# Substitutions in a nanobody against the SMI1-KNR4 cell-wall protein

The target is the SMI1-KNR4 cell-wall protein from Burkholderiales.

Target sequence: MYDDLLPLKTPEKLLGNLKPVDAADLRRKHADLPDDYVSFLSRIGAGTIGRSQYSLYTGLVEPGFVYGDVPPQLAGVLLFGDDFQGFNAGFRTKTWEVVEIDPLDRRVHVAAPSFEAFIRNTIKNLL

Starting nanobody, numbered sequentially along the chain: DVQLVESGGGLVQPGGSLRLSCAASESISRIYFMAWYRQGPGEQRELVAVIALRGNANYADSVKGRFTISRDNAKNMVYLLMSNLRPEDTAVYYCNRLYAIPWGQGTQVTVSS

Structure prediction before any mutation:
Amino acid sequence: MYDDLLPLKTPEKLLGNLKPVDAADLRRKHADLPDDYVSFLSRIGAGTIGRSQYSLYTGLVEPGFVYGDVPPQLAGVLLFGDDFQGFNAGFRTKTWEVVEIDPLDRRVHVAAPSFEAFIRNTIKNLL
Amino acid sequence: DVQLVESGGGLVQPGGSLRLSCAASESISRIYFMAWYRQGPGEQRELVAVIALRGNANYADSVKGRFTISRDNAKNMVYLLMSNLRPEDTAVYYCNRLYAIPWGQGTQVTVSS
């Protein structure tokens, strides 16, 4: 999975600053993580995509650390990254679909059916 | 590679205070979220506090009302002011970007009577 992205991991390429994360450490914190998310972090890595174009975290963040009080629409959401401008993306943990959160009104919308779909679209749009 | 040097740890009695400092080797003014973490003996590293670029901060429930995170972007510094310390706050404290690698060496905080 993701072998086609390895050419982008060379220095000065879009994914060149990503550093692999231990899959066992990720699953220790959340045993039910989607395989496509774990595979990306372990094979491609986490960190900064491009020149401060996307920040992919080494794990999942509880929304309370970003928003303080957690409104009902963020219940069961865990965050995996941001766009360096405060727009977070994360998982709705009931379905593991990817959502994005509007920082102005905290409106949540489905951005992709999976992490792979989300991250490949993000990479495509940055090429 | 951003180097992060934590300092300010030490031995303190319960109820005491400490101020931790984090010096970054490069500018933090483009980094939206900075954070403090801690790792107790035999435990996993846990997120303690997060501060956004413009200063809004959020905390783990276990430290709310006792800890204050701040950042000085001009000086490339992040701070953690810890008040009313308890023995369970004993840990190595680390600063970093929100969920990023690599880690600095951390600074030991020990709270004991």
């Amino acid at each position: 999975m993701y072998d086609d992205l390895l050419p982008l991991k060379t220095p000065e390429k879009l994914l060149g600053n990503l550093k692999p994360v231990d899959a066992a450490d990720l699953r220790r914190k959340h045993a039910d993580l989607p395989d496509d998310y774990v595979s990306f972090l372990s094979r491609i890595g986490a960190g900064t995509i491009g020149r401060s174009q996307y920040s992919l975290y080494t794990g999942l963040v509880e929304p309370g650390f970003v928003y303080g009080d957690v409104p009902p629409q963020l219940a069961g959401v865990l965050l995996f990254g941001d766009d360096f401008q405060g727009f977070n993306a994360g998982f709705r943990t009931k379905t593991w679909e990817v959502v994005e959160i509007d920082p102005l009104d905290r409106r949540v919308h489905v951005a992709a059916p999976s992490f792979e779909a989300f991250i490949r679209n993000t990479i495509k749009n940055l090429l | 590679d951003v180097q992060l040097v934590e300092s300010g740890g030490g031995l303190v009695q319960p109820g005491g205070s400490l101020r931790l400092s984090c010096a970054a080797s490069e500018s933090i003014s483009r980094i939206y979220f900075m954070a403090w973490y801690r790792q107790g003996p035999g435990e996993q590293r846990e997120l303690v506090a997060v501060i956004a670029l413009r200063g809004n901060a959020n905390y783990a429930d276990s430290v709310k009302g006792r800890f204050t995170i701040s950042r000085d972007n001009a000086k490339n510094m992040v701070y953690l002011l810890m008040s009313n310390l308890r023995p369970e706050d004993t840990a190595v404290y680390y600063c970093n970007r929100l969920y990023a690698i690599p880690w600095g060496q951390g600074t030991q905080v020990t709270v004991s009577s």

All structures and binding effects described here are computed predictions, not laboratory measurements.

## Design 1: Y99H

The binder's Tyr99, in CDR3, rests against target Tyr57, Gly59, Leu60 and Val61, while its backbone hydrogen-bonds to Thr58. With Y99H in place, the binder is predicted to bind worse than the starting design, which remains the running best. The variant has no reliable pose, so its contacts cannot tell us why.

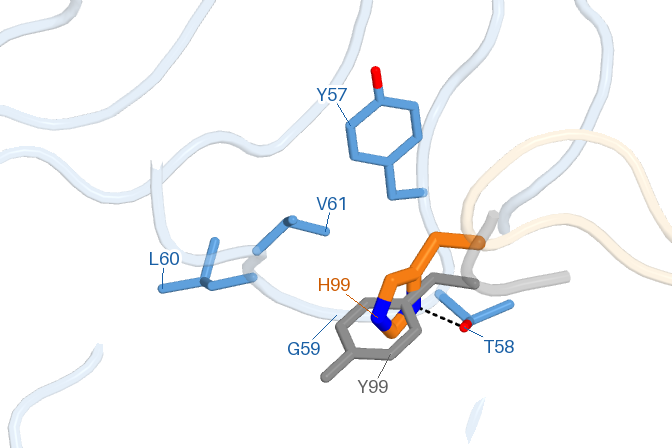
Y99H beside target Tyr57, Thr58 and Val61, with the old side chain gray, the new one orange and target residues blue. The close-ups each come from a single predicted structure, whose polar contacts are dashed; a bond that most other predictions lack is treated as absent in the text.

## Design 2: Y32D and L98R

Binder Tyr32, in CDR1, lies against target Phe84, Gln85 and Gly86, and Leu98, in CDR3, touches target Tyr57 and Val61. Introduced into the running best, Y32D and L98R produce a predicted loss in binding. The new contacts are uncertain. Both substitutions put charge at packing sites, and either could be responsible.

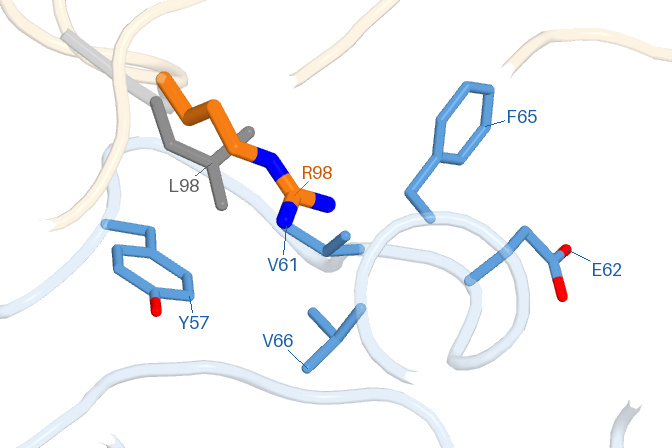
L98R laid onto the earlier pose, near target Tyr57, Val61 and Glu62.

## Design 3: L98W

L98W enlarges the binder leucine that meets target Tyr57 and Val61. Carrying it, the binder is expected to attach less firmly. No dependable pose emerges, though tryptophan may simply be too bulky here.

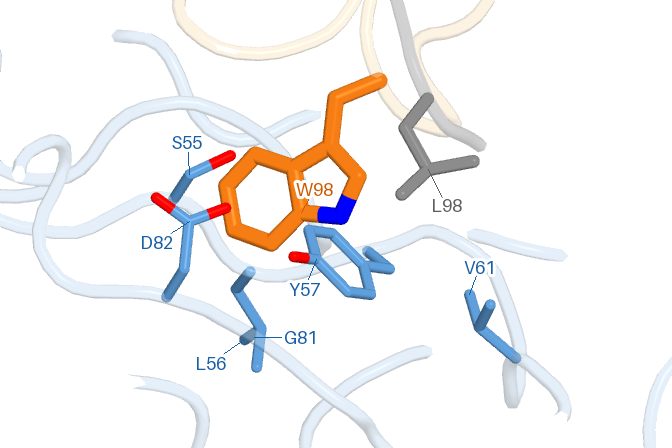
L98W laid onto the earlier pose, near target Tyr57, Val61 and Asp82.

## Design 4: F33R

Binder Phe33, in CDR1, sits against target Val66 and Asp82. The computed consequence of F33R is weakened binding. Arginine might seem a natural partner for Asp82, but there is no trustworthy structure to support that pairing. Losing the ring beside Val66 may matter more.

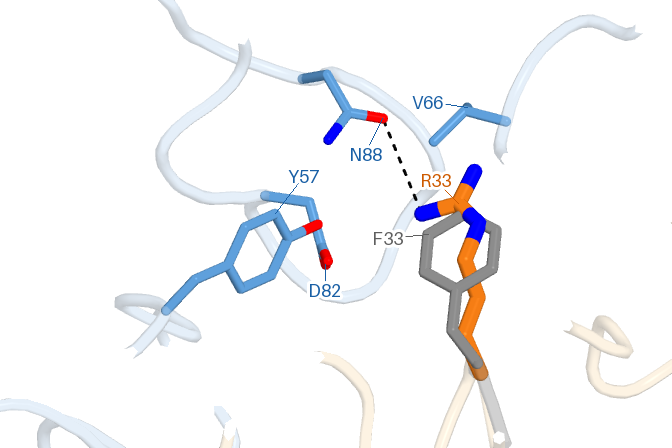
F33R with target Tyr57, Val66, Asp82 and Asn88.

## Design 5: F33S and Y99R

F33S removes the binder's ring beside target Val66 and Asp82, and Y99R replaces the one lying along target Tyr57 to Val61. With both in place, the binder is predicted to bind worse. The complex cannot be modelled with confidence, and the two effects cannot be separated.

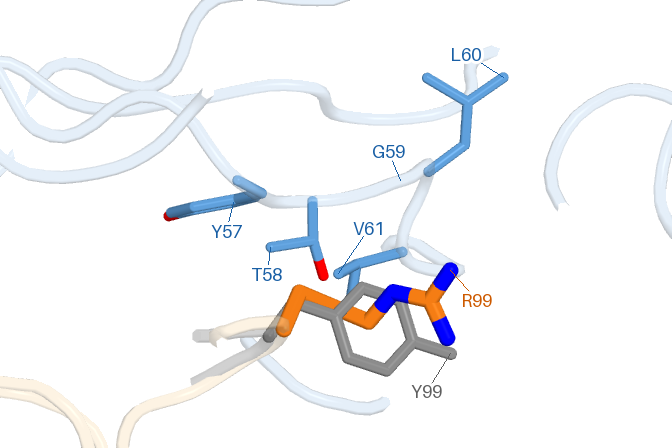
Y99R along target Tyr57 to Val61.

## Design 6: Y32L

Binder Tyr32 covers the target loop from Phe84 to Gly86. Introduced into the running best, Y32L produces a computed loss in binding. Leucine's placement is unresolved, but its branched shape may be a poor stand-in for a flat ring.

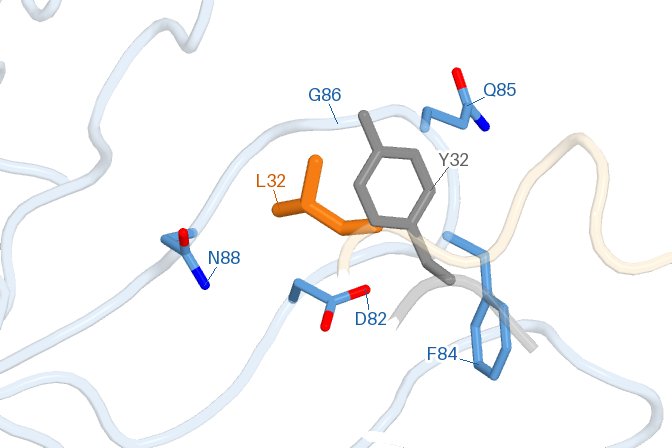
Y32L beside target Phe84, Gln85 and Gly86.

## Design 7: Y32F and Y59L

Y32F takes the hydroxyl off the binder ring facing target Phe84 to Gly86, while Y59L changes a CDR2 residue that only grazes target Phe65. Carrying both, the binder is expected to attach less firmly. The pose is uncertain, and this paired change cannot show whether the Tyr32 hydroxyl matters.

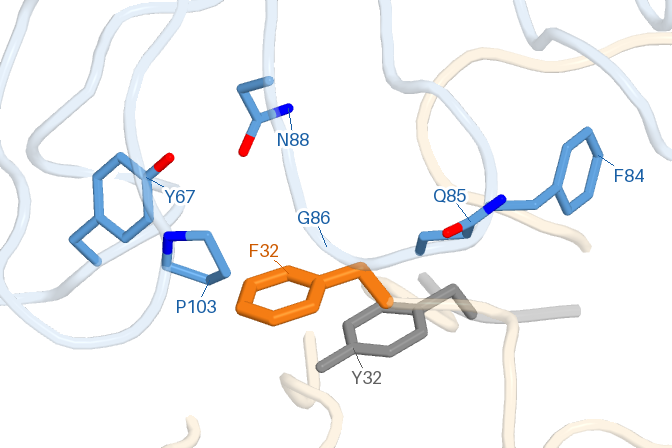
Y32F near target Phe84, Gln85 and Gly86.

## Design 8: F33G

F33G deletes the binder side chain that contacts target Val66 and Asp82. The predicted consequence is weakened binding. There is no reliable pose to inspect, but lost packing and a more flexible CDR1 are reasonable suspects.

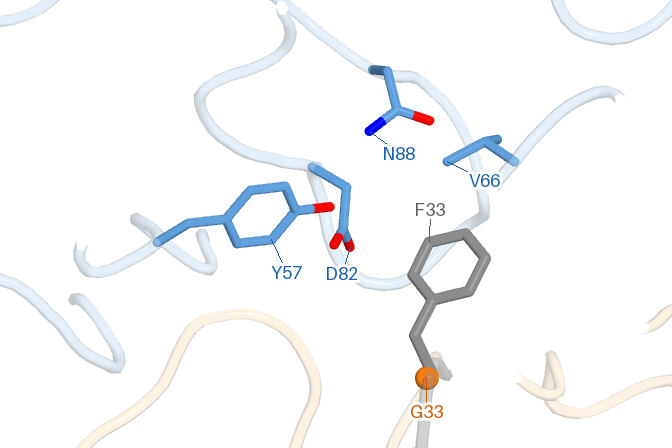
F33G laid onto the earlier pose, near target Val66, Asp82 and Asn88.

## Design 9: Y32R and Y99F

Binder Tyr32 meets the target's Phe84 loop, and Tyr99 meets the stretch from target Tyr57 to Val61. With Y32R and Y99F in place, the binder is predicted to bind worse. No convincing pose results, and the cost could come from either substitution or both.

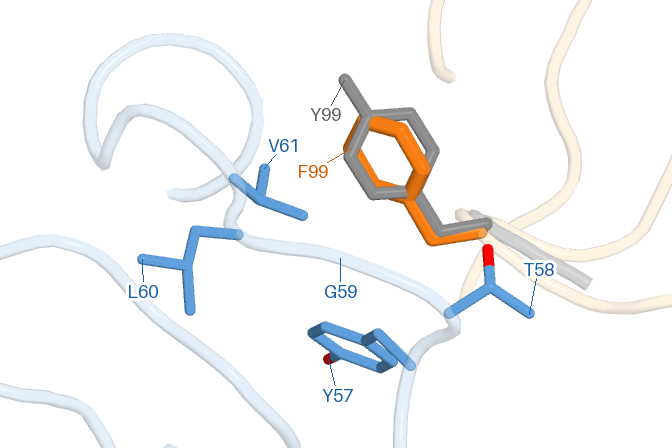
Y99F with target Tyr57, Thr58 and Val61.

## Design 10: F33W and N58Y

Binder Phe33 touches target Val66 and Asp82. Asn58, in CDR2, leans on target Phe65 and hydrogen-bonds to the backbone of Phe65, Val66 and Gly68. Introduced into the running best, F33W and N58Y produce a predicted loss in binding. The geometry is unresolved: tyrosine may fail to reproduce asparagine's hydrogen bonds, or tryptophan may crowd its site.

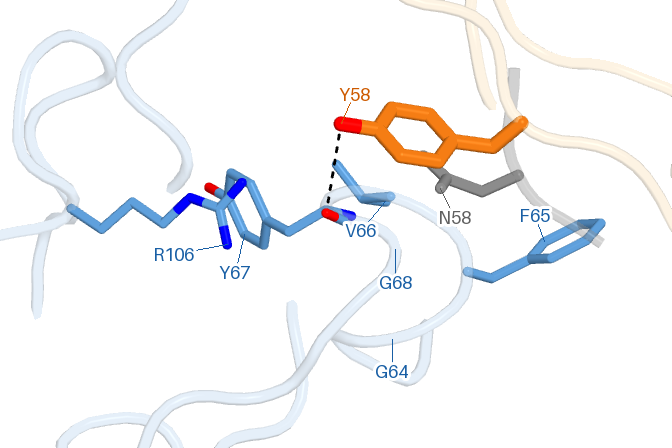
N58Y beside target Phe65, Val66 and Gly68.

## Design 11: Y59V

Binder Tyr59 makes only marginal contact with target Phe65. Carrying Y59V, the binder is expected to attach less firmly. The variant cannot be placed reliably, and so slight an original contact does not explain the loss.

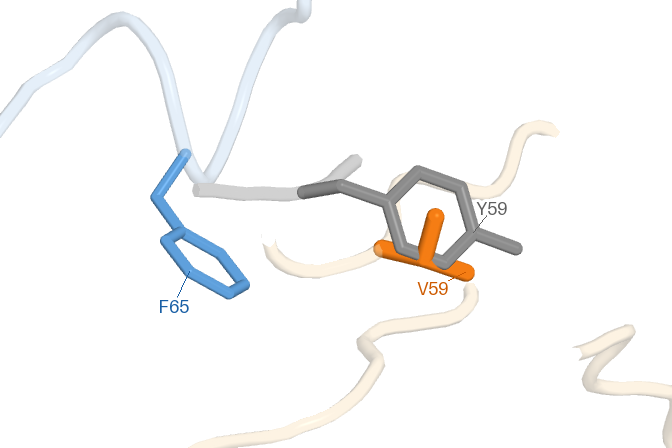
Y59V and target Phe65.

## Design 12: Y99F

Y99F, now alone, removes just the hydroxyl from the binder ring along target Tyr57 to Val61. The computed consequence is weakened binding. Keeping an aromatic ring is apparently not enough, although without a dependable pose the reason stays open.

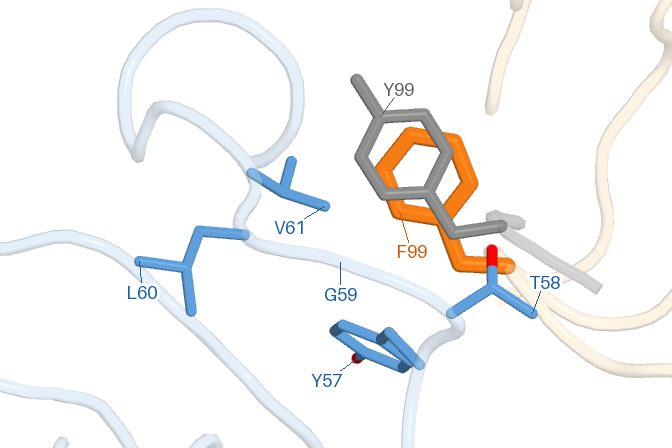
Y99F along target Tyr57 to Val61.

## Design 13: R97L

Binder Arg97, in CDR3, hydrogen-bonds to target Thr48. With R97L in place, the binder is predicted to bind worse. The new contacts are unclear, but a leucine side chain cannot make that bond, which plausibly contributes.

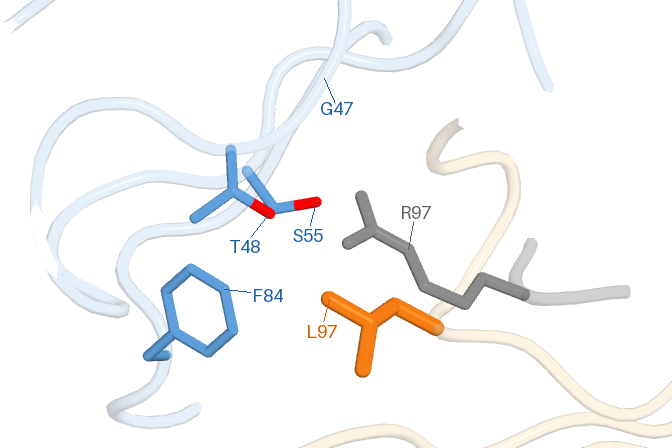
R97L near target Thr48, Ser55 and Phe84.

## Design 14: F33Y

F33Y adds a hydroxyl to the binder ring that sits against target Val66 and Asp82. Introduced into the running best, it produces a large predicted gain in binding and is carried forward.

Tyr33 keeps the old contacts and also reaches target Asn88, packing against it and forming a hydrogen bond. The likely advantage is that tyrosine preserves the ring's fit while offering a polar tip to a polar strand residue. Arginine, serine, glycine and tryptophan do not offer that same combination.

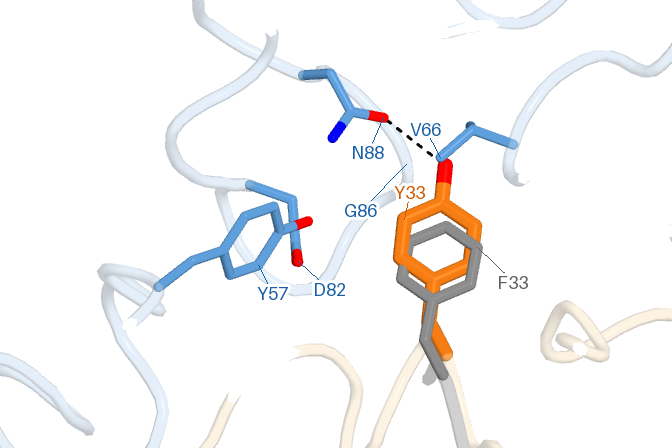
F33Y with target Val66, Asp82 and Asn88.

## Design 15: V50I

Binder Val50, in CDR2, rests on Phe65 in a target helix. Carrying V50I, the binder is expected to attach less firmly than the running best, so valine stays.

Ile50 contacts target Val66 instead. Elsewhere, binder Asn58, Leu98 and Tyr99 lose their packing with target Phe65, Val61 and Gly59, respectively. The extra carbon seems to nudge a close-fitting interface out of alignment.

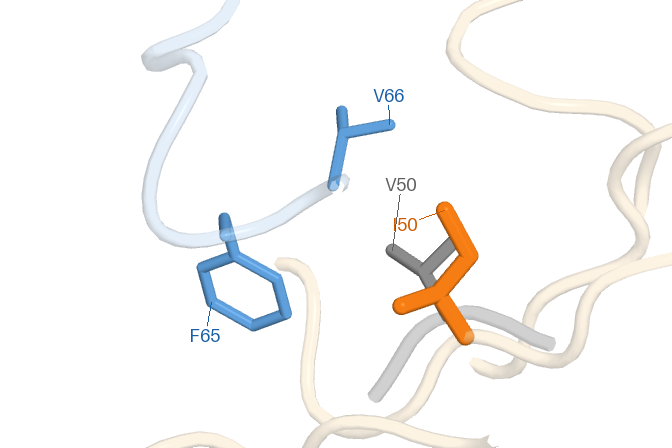
V50I beside target Phe65 and Val66.

## Design 16: Y32D

Y32D, this time alone and with Tyr33 present, replaces the binder ring covering target Phe84, Gln85 and Gly86. The predicted consequence is greatly weakened binding, and the substitution is dropped.

Of those partners, Asp32 keeps only Phe84, and it lies close to the target's similarly negative Asp82. Binder Tyr33 also loses its packing against target Asn88. Repulsion and lost contact probably outweigh a new hydrogen bond from binder Arg97 to target Ser55.

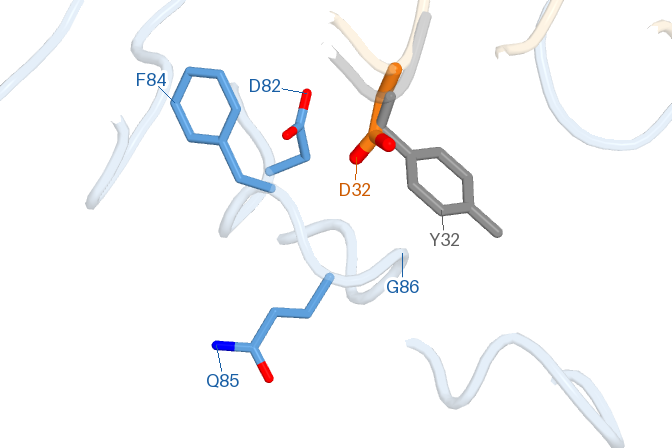
Y32D near target Asp82, Phe84, Gln85 and Gly86.

## Design 17: Y99G

Binder Tyr99 uses its side chain to contact target Tyr57, Gly59, Leu60 and Val61, and its backbone to bond with Thr58. With Y99G in place, the binder is predicted to bind better, and this design becomes the running best.

Gly99 gives up the packing but keeps the backbone hydrogen bonding to Thr58. Glycine's flexibility may let that backbone pairing form with less strain. Histidine and phenylalanine offer no such freedom, though they were tested before F33Y, so the comparison is imperfect.

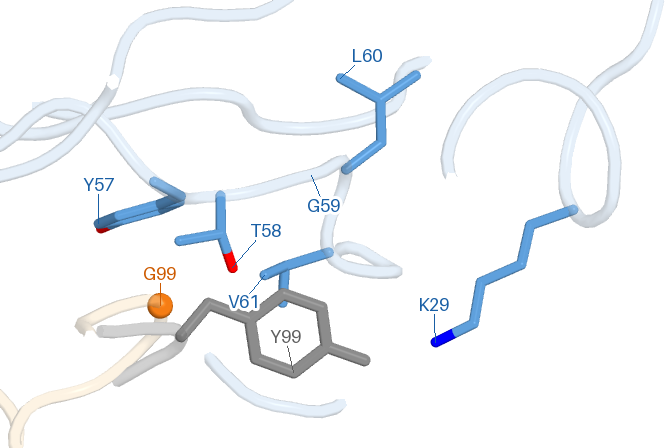
Y99G with target Lys29 and Tyr57 to Val61.

## Design 18: A100G and P102D

In the binder's CDR3, Ala100 just brushes target Thr58, and Pro102 has no consistent target contact. Introduced into the running best, A100G and P102D produce a predicted gain in binding, and both are carried forward.

Gly100 still hardly meets Thr58, whereas Asp102 forms a salt bridge with target Lys19, which also pairs with binder Asp1. Charge pairing is an appealing explanation, but both substitutions may loosen the loop too, and neither is tested alone.

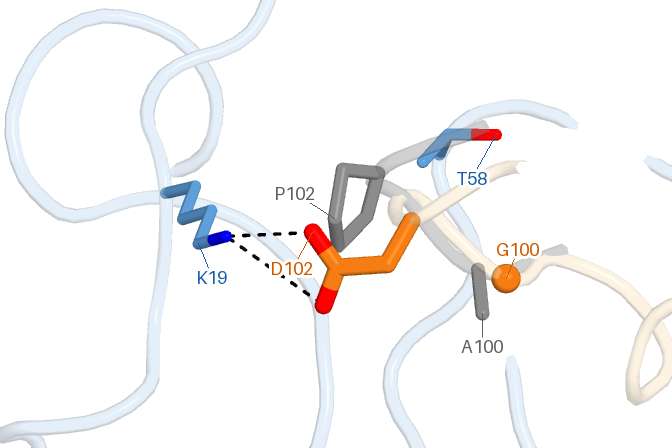
A100G and P102D with target Lys19 and Thr58.

## Design 19: G99N

Binder Gly99 holds target Thr58 through backbone-to-backbone hydrogen bonding. Carrying G99N, the binder is expected to attach far less firmly, so glycine stays.

Asn99 keeps that pairing, bonds further with Thr58, touches target Tyr57 and hydrogen-bonds to the backbone of target Gly59. However, binder Asp1 loses its salt bridge with target Lys19, and binder Tyr32 loses contact with target Phe84. Accommodating asparagine may shift the binder, so that local gains cost more elsewhere.

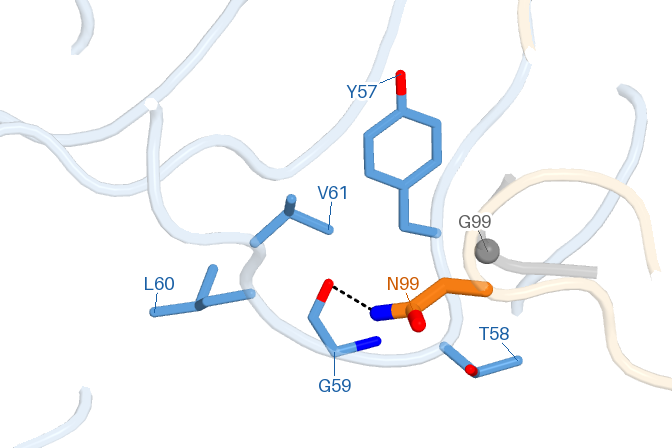
G99N beside target Tyr57, Thr58 and Gly59.

## The overall best: F33Y, Y99G, A100G and P102D

Design 18 is the overall best. It is predicted to bind far better than the starting nanobody, and its interface is modelled with confidence.

Final sequence: DVQLVESGGGLVQPGGSLRLSCAASESISRIYYMAWYRQGPGEQRELVAVIALRGNANYADSVKGRFTISRDNAKNMVYLLMSNLRPEDTAVYYCNRLGGIDWGQGTQVTVSS

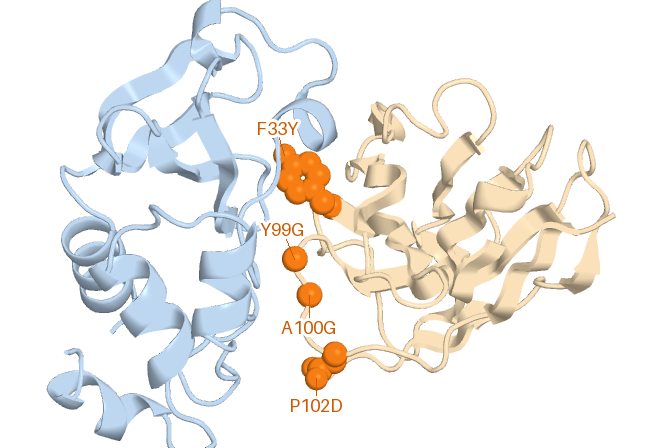
The whole final complex, with the target pale blue, the binder pale orange and side chains that differ from the start as orange spheres.

## What this target wants from a binder

The predictions favor tyrosines at binder positions 32 and 33. Tyr32 covers the target's Phe84 to Gly86 loop, while Tyr33 spans target Val66 and Asp82 and hydrogen-bonds to Asn88. Around target Phe65, the favored design keeps the binder's nonpolar Leu47, Val50 and Ala60, with Asn58 bonding to the nearby target backbone. Leu47 and Ala60 are never varied, so their preferences are untested.

In CDR3, the predictions favor Arg97 for hydrogen bonding to target Thr48 and Ser55, a medium-sized Leu98 against target Tyr57 and Val61, and Gly99 for backbone pairing with target Thr58. Target Lys19 is met by the binder's nonpolar Ile101 and acidic Asp1 and Asp102, the last supported only in combination with Gly100.

The changes to avoid are negative charge or leucine at binder position 32, loss of the ring at 33, extra bulk at 50 or 98, valine at 59, leucine at 97, and histidine, phenylalanine or asparagine at 99. In these models, a new contact appears most useful when the rest of the interface stays in place.